Q: What surface of the target does this binder cover?

A: The target is a large polyvalent protein-associated domain-containing protein from Ruminococcus, or possibly one domain of it. The 83-residue minibinder pairs a strand with one of the target's strands and lays two helices over the adjoining sheet and loops. All structures and binding effects here are computed, so they are presumably sensible guesses, but not measurements.

Q: The target sequence is: MRDYVIYDMYTDDRMFRYEVYKHPNGMYEVCVQSREAEDFAVNEQYLYCDIPEEVTHFTDTLERAIEIGDCKLYCLIGEYLARCS

The starting binder is: RPLDLEVPNFRFPPGDEVAEARMLLEILRYAIERDAHVEIIDAFAAELGELLARRLREEPTEALREIAREFAEAYGEFRRRAQ

The first mutant has L3I and R11N. Binder L3 touches target D60, while binder R11 hydrogen-bonds to target Y21 and lies against D50. Does this pair weaken the interaction?

A: Yes, it is predicted to. I3 keeps the leucine's contacts, but N11 has no stable partner, which suggests that asparagine is too short to stand in for arginine.

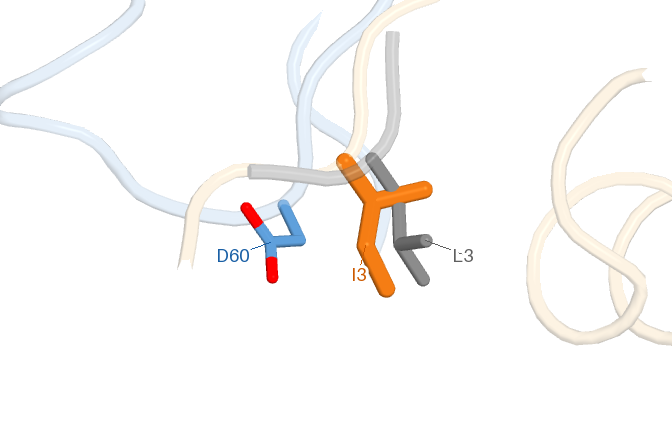
L3I beside target D60, with the old side chain gray, the new one orange and target residues blue. Only one of the repeated predictions is pictured each time, with dashes for its possible hydrogen bonds; a bond that most other predictions lack is treated as absent in the text.

Q: Binder L5 makes a backbone hydrogen bond with target F58. Should L5A, together with L3I beside target D60, be avoided?

A: Yes, predicted binding drops sharply, and the binder cannot be placed reliably. Alanine may leave the pairing strand poorly supported, though its effect is not isolated.

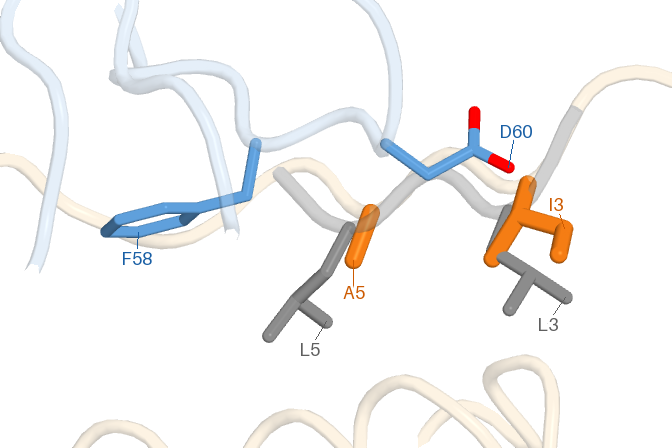
L3I and L5A with target F58 and D60.

Q: Binder E20 hydrogen-bonds to the backbone of target M1, and binder F44 rests against target F58. Could E20S with F44L cost the binder some grip?

A: Yes, the modelled grip loosens greatly, leaving no trustworthy arrangement. Losing the glutamate's reach, the contact between aromatic rings, or both could be responsible.

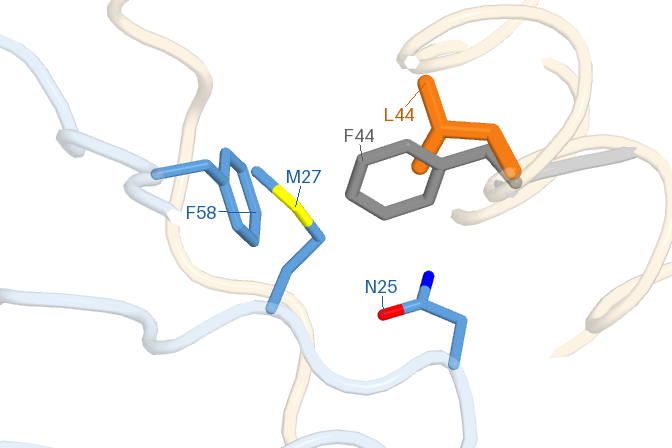
F44L laid onto the earlier design's pose, with target N25, M27 and F58.

Q: Binder I27 also touches target F58. How does I27V change affinity?

A: It is predicted to stay about the same, so the swap is not kept. Valine still reaches F58, and the missing methyl group seems to matter little.

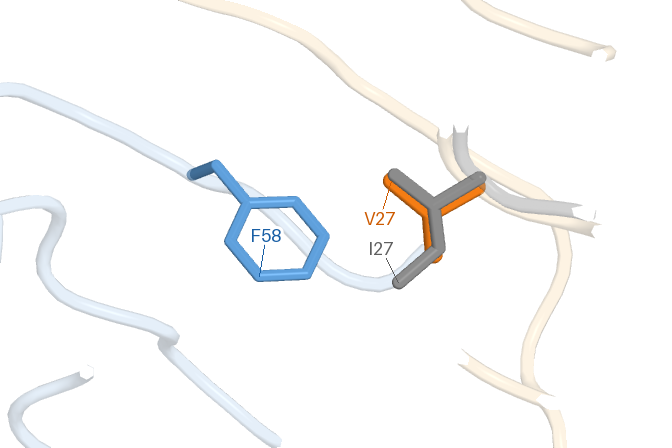
I27V beside target F58.

Q: Binder R1 grazes target D60, and binder P2 leans on target R64. Do R1K and P2L weaken the interaction?

A: No, the computed interaction is essentially unaffected, and the starting design stays. K1 has no lasting contact and L2 still meets R64. Binder L3 loses its backbone hydrogen bonds to target T59 and D60, apparently at little net cost.

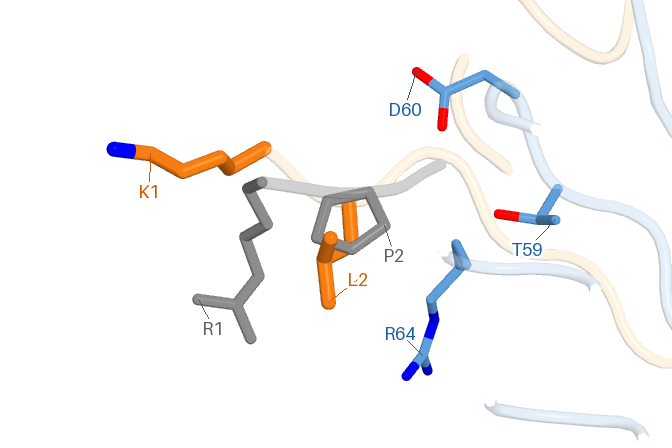
R1K and P2L with target T59, D60 and R64.

Q: Should R1G, which removes that side chain grazing target D60, be avoided?

A: No, it boosts predicted binding, and this mutant becomes the best design so far. G1 holds nothing on the target, so the contacts don't explain the gain.

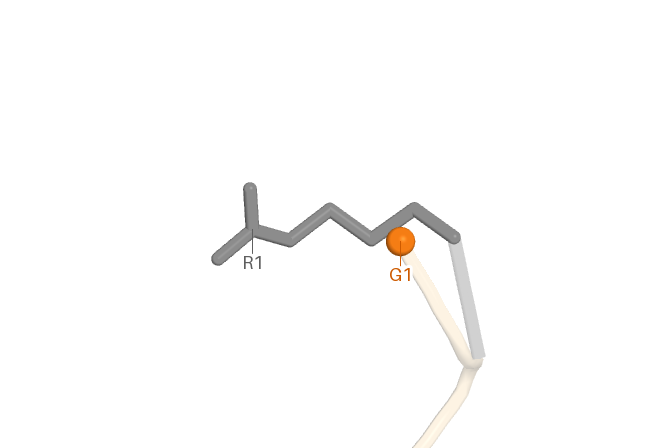
R1G, with no target residue near enough to draw.

Q: Binder L5 and V7 pair with the backbone of target F58 and T56, and V7 nestles against both. Could adding L5I and V7W loosen the grip?

A: Yes, severely in the prediction, which yields no dependable pose. Tryptophan may be too bulky for the valine's place, although the branched isoleucine could also disturb the strand.

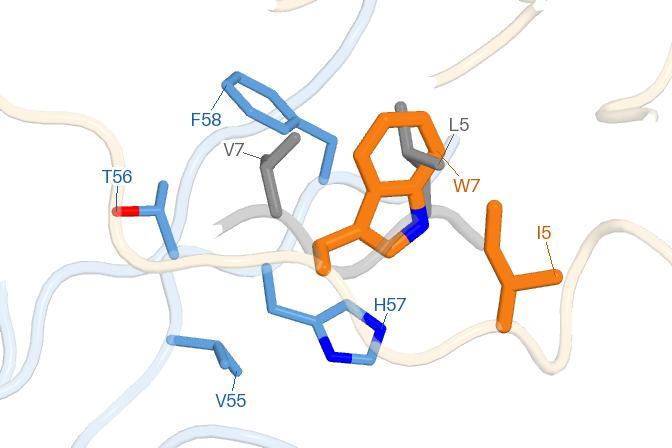
L5I and V7W laid onto the earlier design's pose, with target V55, T56, H57 and F58.

Q: Binder L3 lies against target D60, with backbone bonds to it and T59. What does L3K do to affinity?

A: It lowers the expected affinity. K3 still touches D60 but forms no salt bridge, and the backbone bonds disappear. The neutral R1K and P2L mutant loses those too, so they are unlikely to be the whole explanation.

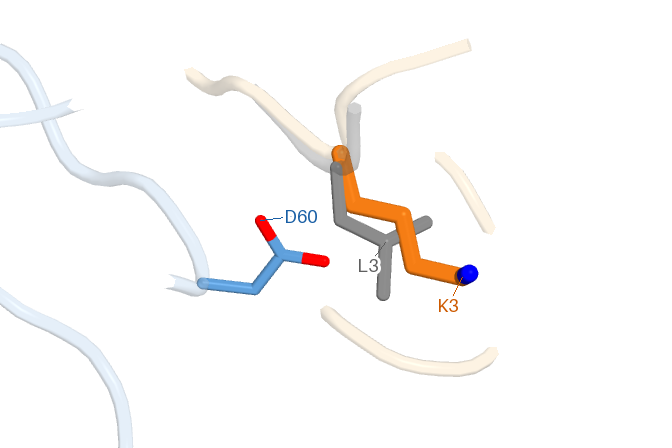
L3K beside target D60.

Q: Binder N9 brushes target D50, I51, E54 and T56, and binder A43 sits against target N25. Do N9D and A43L weaken the interaction?

A: Yes, the modelled interaction is much weaker, with no convincing placement. Aspartate might be repelled by the acidic D50 and E54, or leucine might crowd N25.

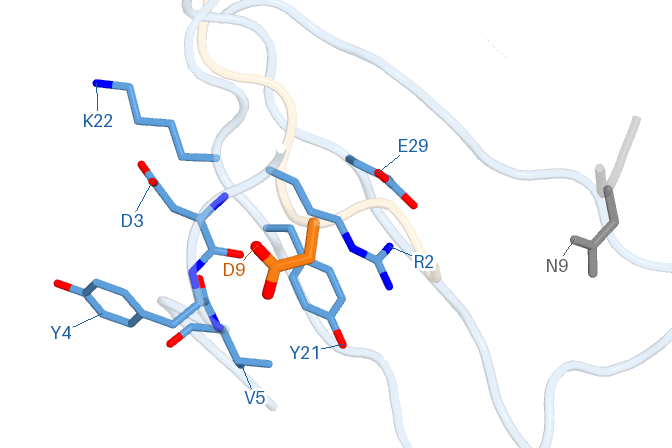
N9D laid onto the earlier design's pose, with target residues including R2, Y21 and E29.

Q: Binder E6 touches target V55 and hydrogen-bonds to H57, while binder M23 has no regular target partner. Should E6V with M23R be avoided?

A: No, predicted binding improves, and both swaps join R1G in the best design so far. V6 gives up the hydrogen bond but still covers V55 and H57. R23 forms a salt bridge with target E29, despite the target's positive R2 nearby. The gain could come from that bridge, from valine's preference for strands, or both.

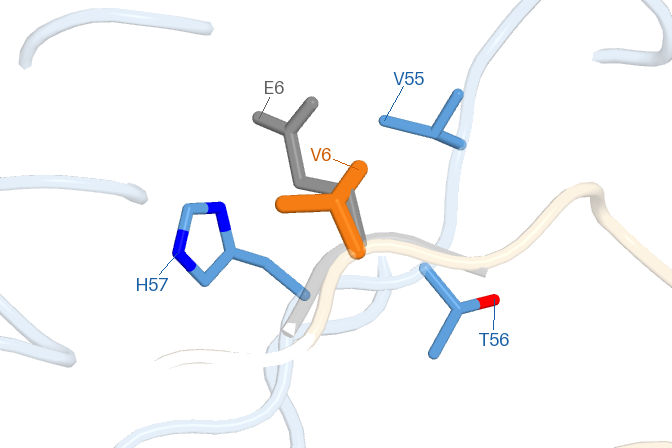
E6V with target V55, T56 and H57.

Q: Binder D4 touches target H57, hydrogen-bonds to T59 and forms a salt bridge with R64. Binder V18 has no consistent target contact. Could D4E with V18Y cost some grip?

A: No, the computed grip tightens, and both carry forward into the best design so far. E4 keeps the salt bridge and rests against T59 without the hydrogen bond. Its extra length may suit R64, but Y18, which still has no firm target contact, could help indirectly.

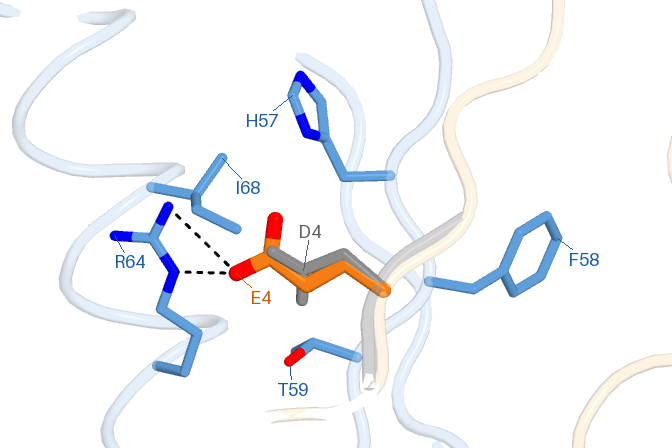
D4E with target residues including H57, T59 and R64.

Q: Binder N9 now hydrogen-bonds to the backbone of target I51, E54 and T56, while binder R11 only skims target P52. How do N9E and R11Q change affinity?

A: They are predicted to lower it. E9 loses those bonds and sits near the negative target D50, and Q11 finds no steady partner. Asparagine's amide can donate hydrogen bonds to backbone carbonyls whereas glutamate cannot, which plausibly accounts for the loss.

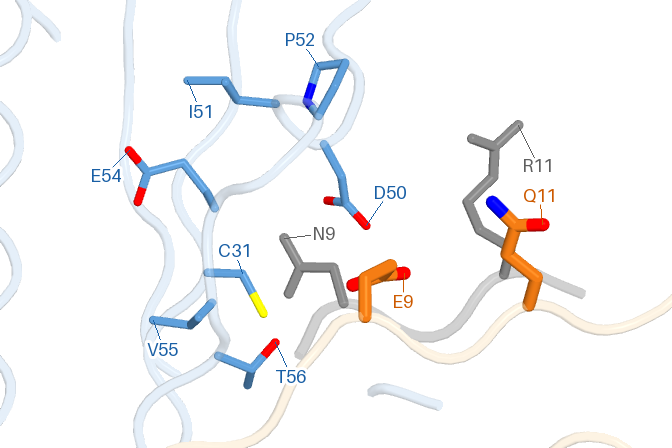
N9E and R11Q with target residues including D50, I51, E54 and T56.

Q: Binder V7 and F44 both press against target F58. Does enlarging them, with V7F and F44W, weaken the interaction?

A: Yes, by a wide margin in the prediction. F7 keeps its backbone pairing, and W44 reaches target H23 and M27 as well as F58, but binder I40 loses M27. The larger rings may disrupt a close fit even while touching more residues.

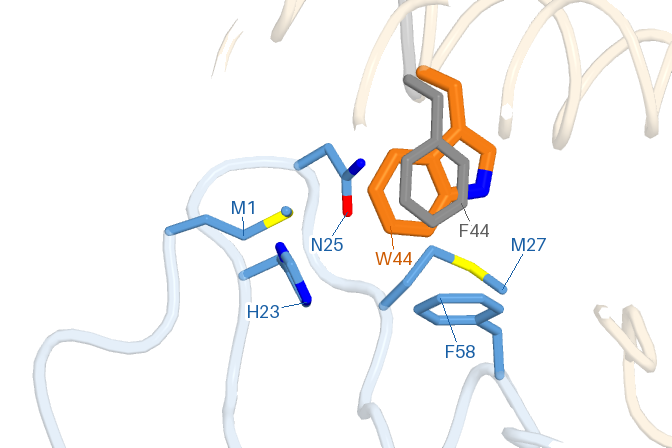
F44W with target residues including H23, M27 and F58.

Q: With binder E20 holding the backbone of target M1, and binder F44 against target F58, should E20Q plus F44H be avoided?

A: Yes, computed binding falls steeply. Q20 touches M1 without the hydrogen bond. H44 still meets F58, but binder V7 and I40 part from target F58 and M27, respectively. A smaller, more polar ring probably suits this hydrophobic patch poorly, though the lost bond may also count.

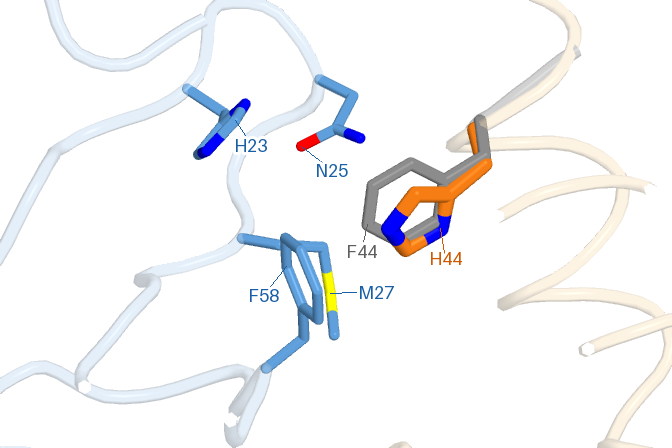
F44H with target H23, N25, M27 and F58.

Q: Binder E47 hydrogen-bonds to target H23 and N25 and lies against P24. Could E47T cost the binder some grip?

A: Yes, the predicted grip loosens. T47 makes only glancing contact with target M1 and N25, and binder V7 slips off target F58. Threonine seems too short to replace the glutamate's hydrogen bonds.

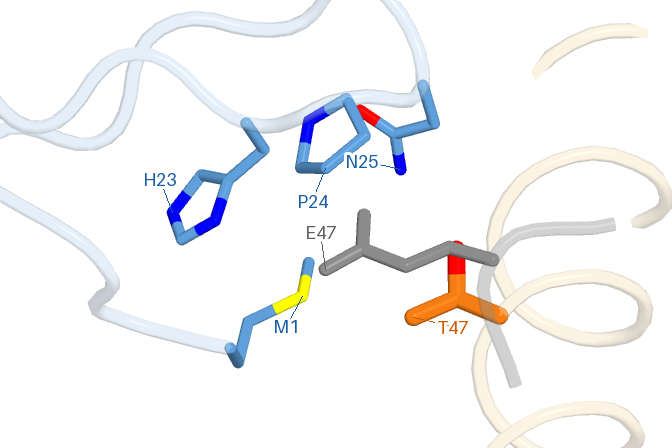
E47T with target M1, H23, P24 and N25.

Q: Binder V6 covers target V55 and H57, and binder E20 bonds to target M1. How do V6I and E20R change affinity?

A: The expected affinity falls. I6 keeps the same partners, but R20 leaves M1 and scarcely reaches target P24, while binder N9 loses some hydrogen bonds. The charge reversal looks the likelier cause, since the target's amino terminus and R2 should favor an acidic neighbor.

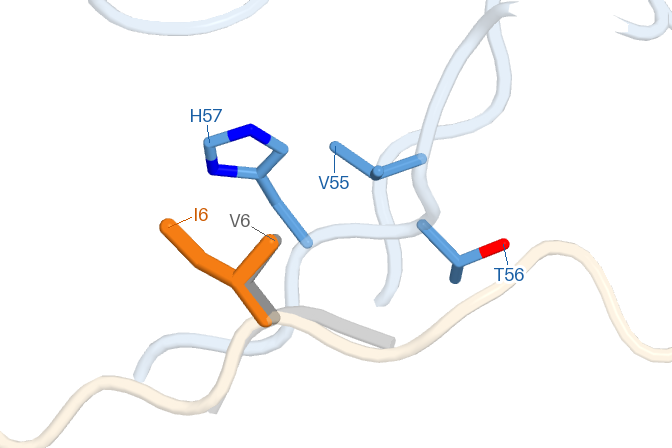
V6I with target V55, T56 and H57.

Q: Binder E4 forms a salt bridge with target R64, and binder F44 meets target F58. Do E4D and F44Q weaken the interaction?

A: Yes, the modelled interaction weakens. D4 keeps the bridge and hydrogen-bonds to target T59, but lies near the negative D60. Q44 hardly touches F58, and binder V7 and I40 lose hydrophobic contacts. Both repulsion and poorer packing may contribute.

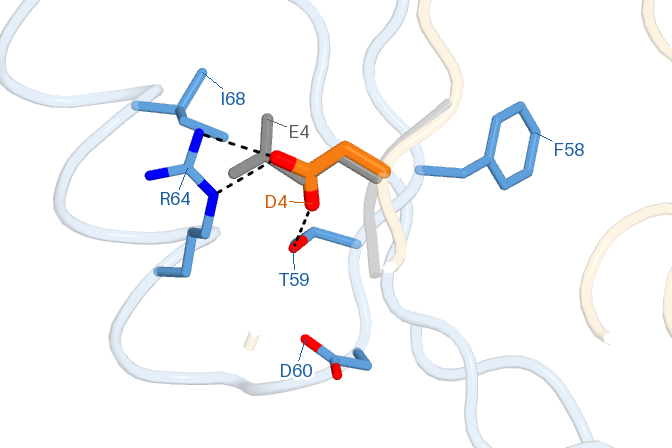
E4D with target residues including T59, D60 and R64.

Q: Binder L24 just brushes target H23. Should L24F be avoided when combined with E4D at the bridge to target R64?

A: Yes, predicted binding drops. F24 settles against H23, and D4 again keeps its bridge while approaching target D60. However, binder L5 and V7 lose their packing against target F58, so either swap may be shifting the strand.

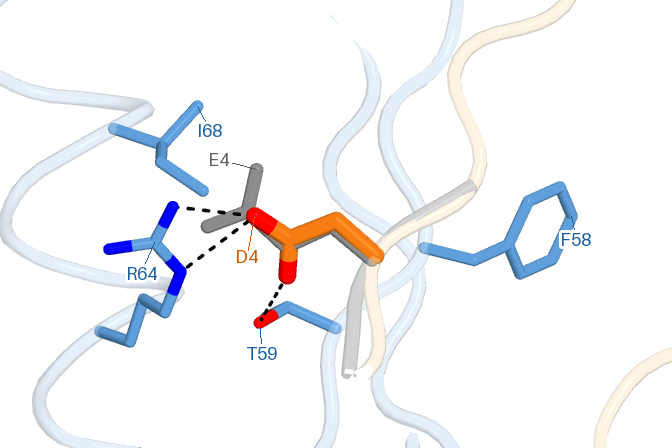
E4D with target F58, T59, R64 and I68.

Q: Which design is best overall?

A: The one carrying R1G, D4E, E6V, V18Y and M23R. It is predicted to bind far better than the start, with a confidently modelled interface.

Its sequence is: GPLELVVPNFRFPPGDEYAEARRLLEILRYAIERDAHVEIIDAFAAELGELLARRLREEPTEALREIAREFAEAYGEFRRRAQ

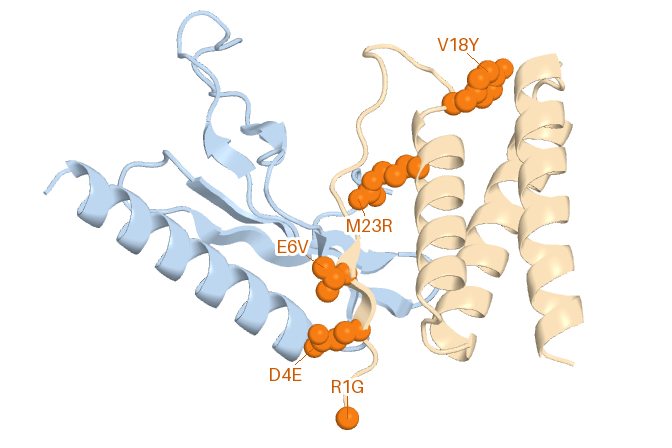
The final complex, with the target pale blue, the binder pale orange and side chains that differ from the start as orange spheres.

Q: What does this target want from a binder?

A: The predictions favor a strand that pairs with target T56 and F58 through binder V7 and L5, with a snug hydrophobic cluster around F58. That means moderately sized aliphatic side chains at binder positions 5, 7 and 27, where valine also serves, and phenylalanine at 44. Alongside, binder I40 covers target M27.

Around that core, they favor binder E4 facing target R64, binder N9 bonding to the target's backbone, binder E20 at target M1, and binder E47 reaching target H23 and N25. Binder V6 and R23, which meet target V55 and E29 respectively, are favored as a pair. Single swaps support glycine at binder position 1 and leucine over lysine at 3.

They argue against shortening binder E47 to threonine, and against large rings at 7, acids at 9, or replacing L5, E20 or F44. Apart from E47T, those warnings rest on paired swaps, so each position's share remains uncertain.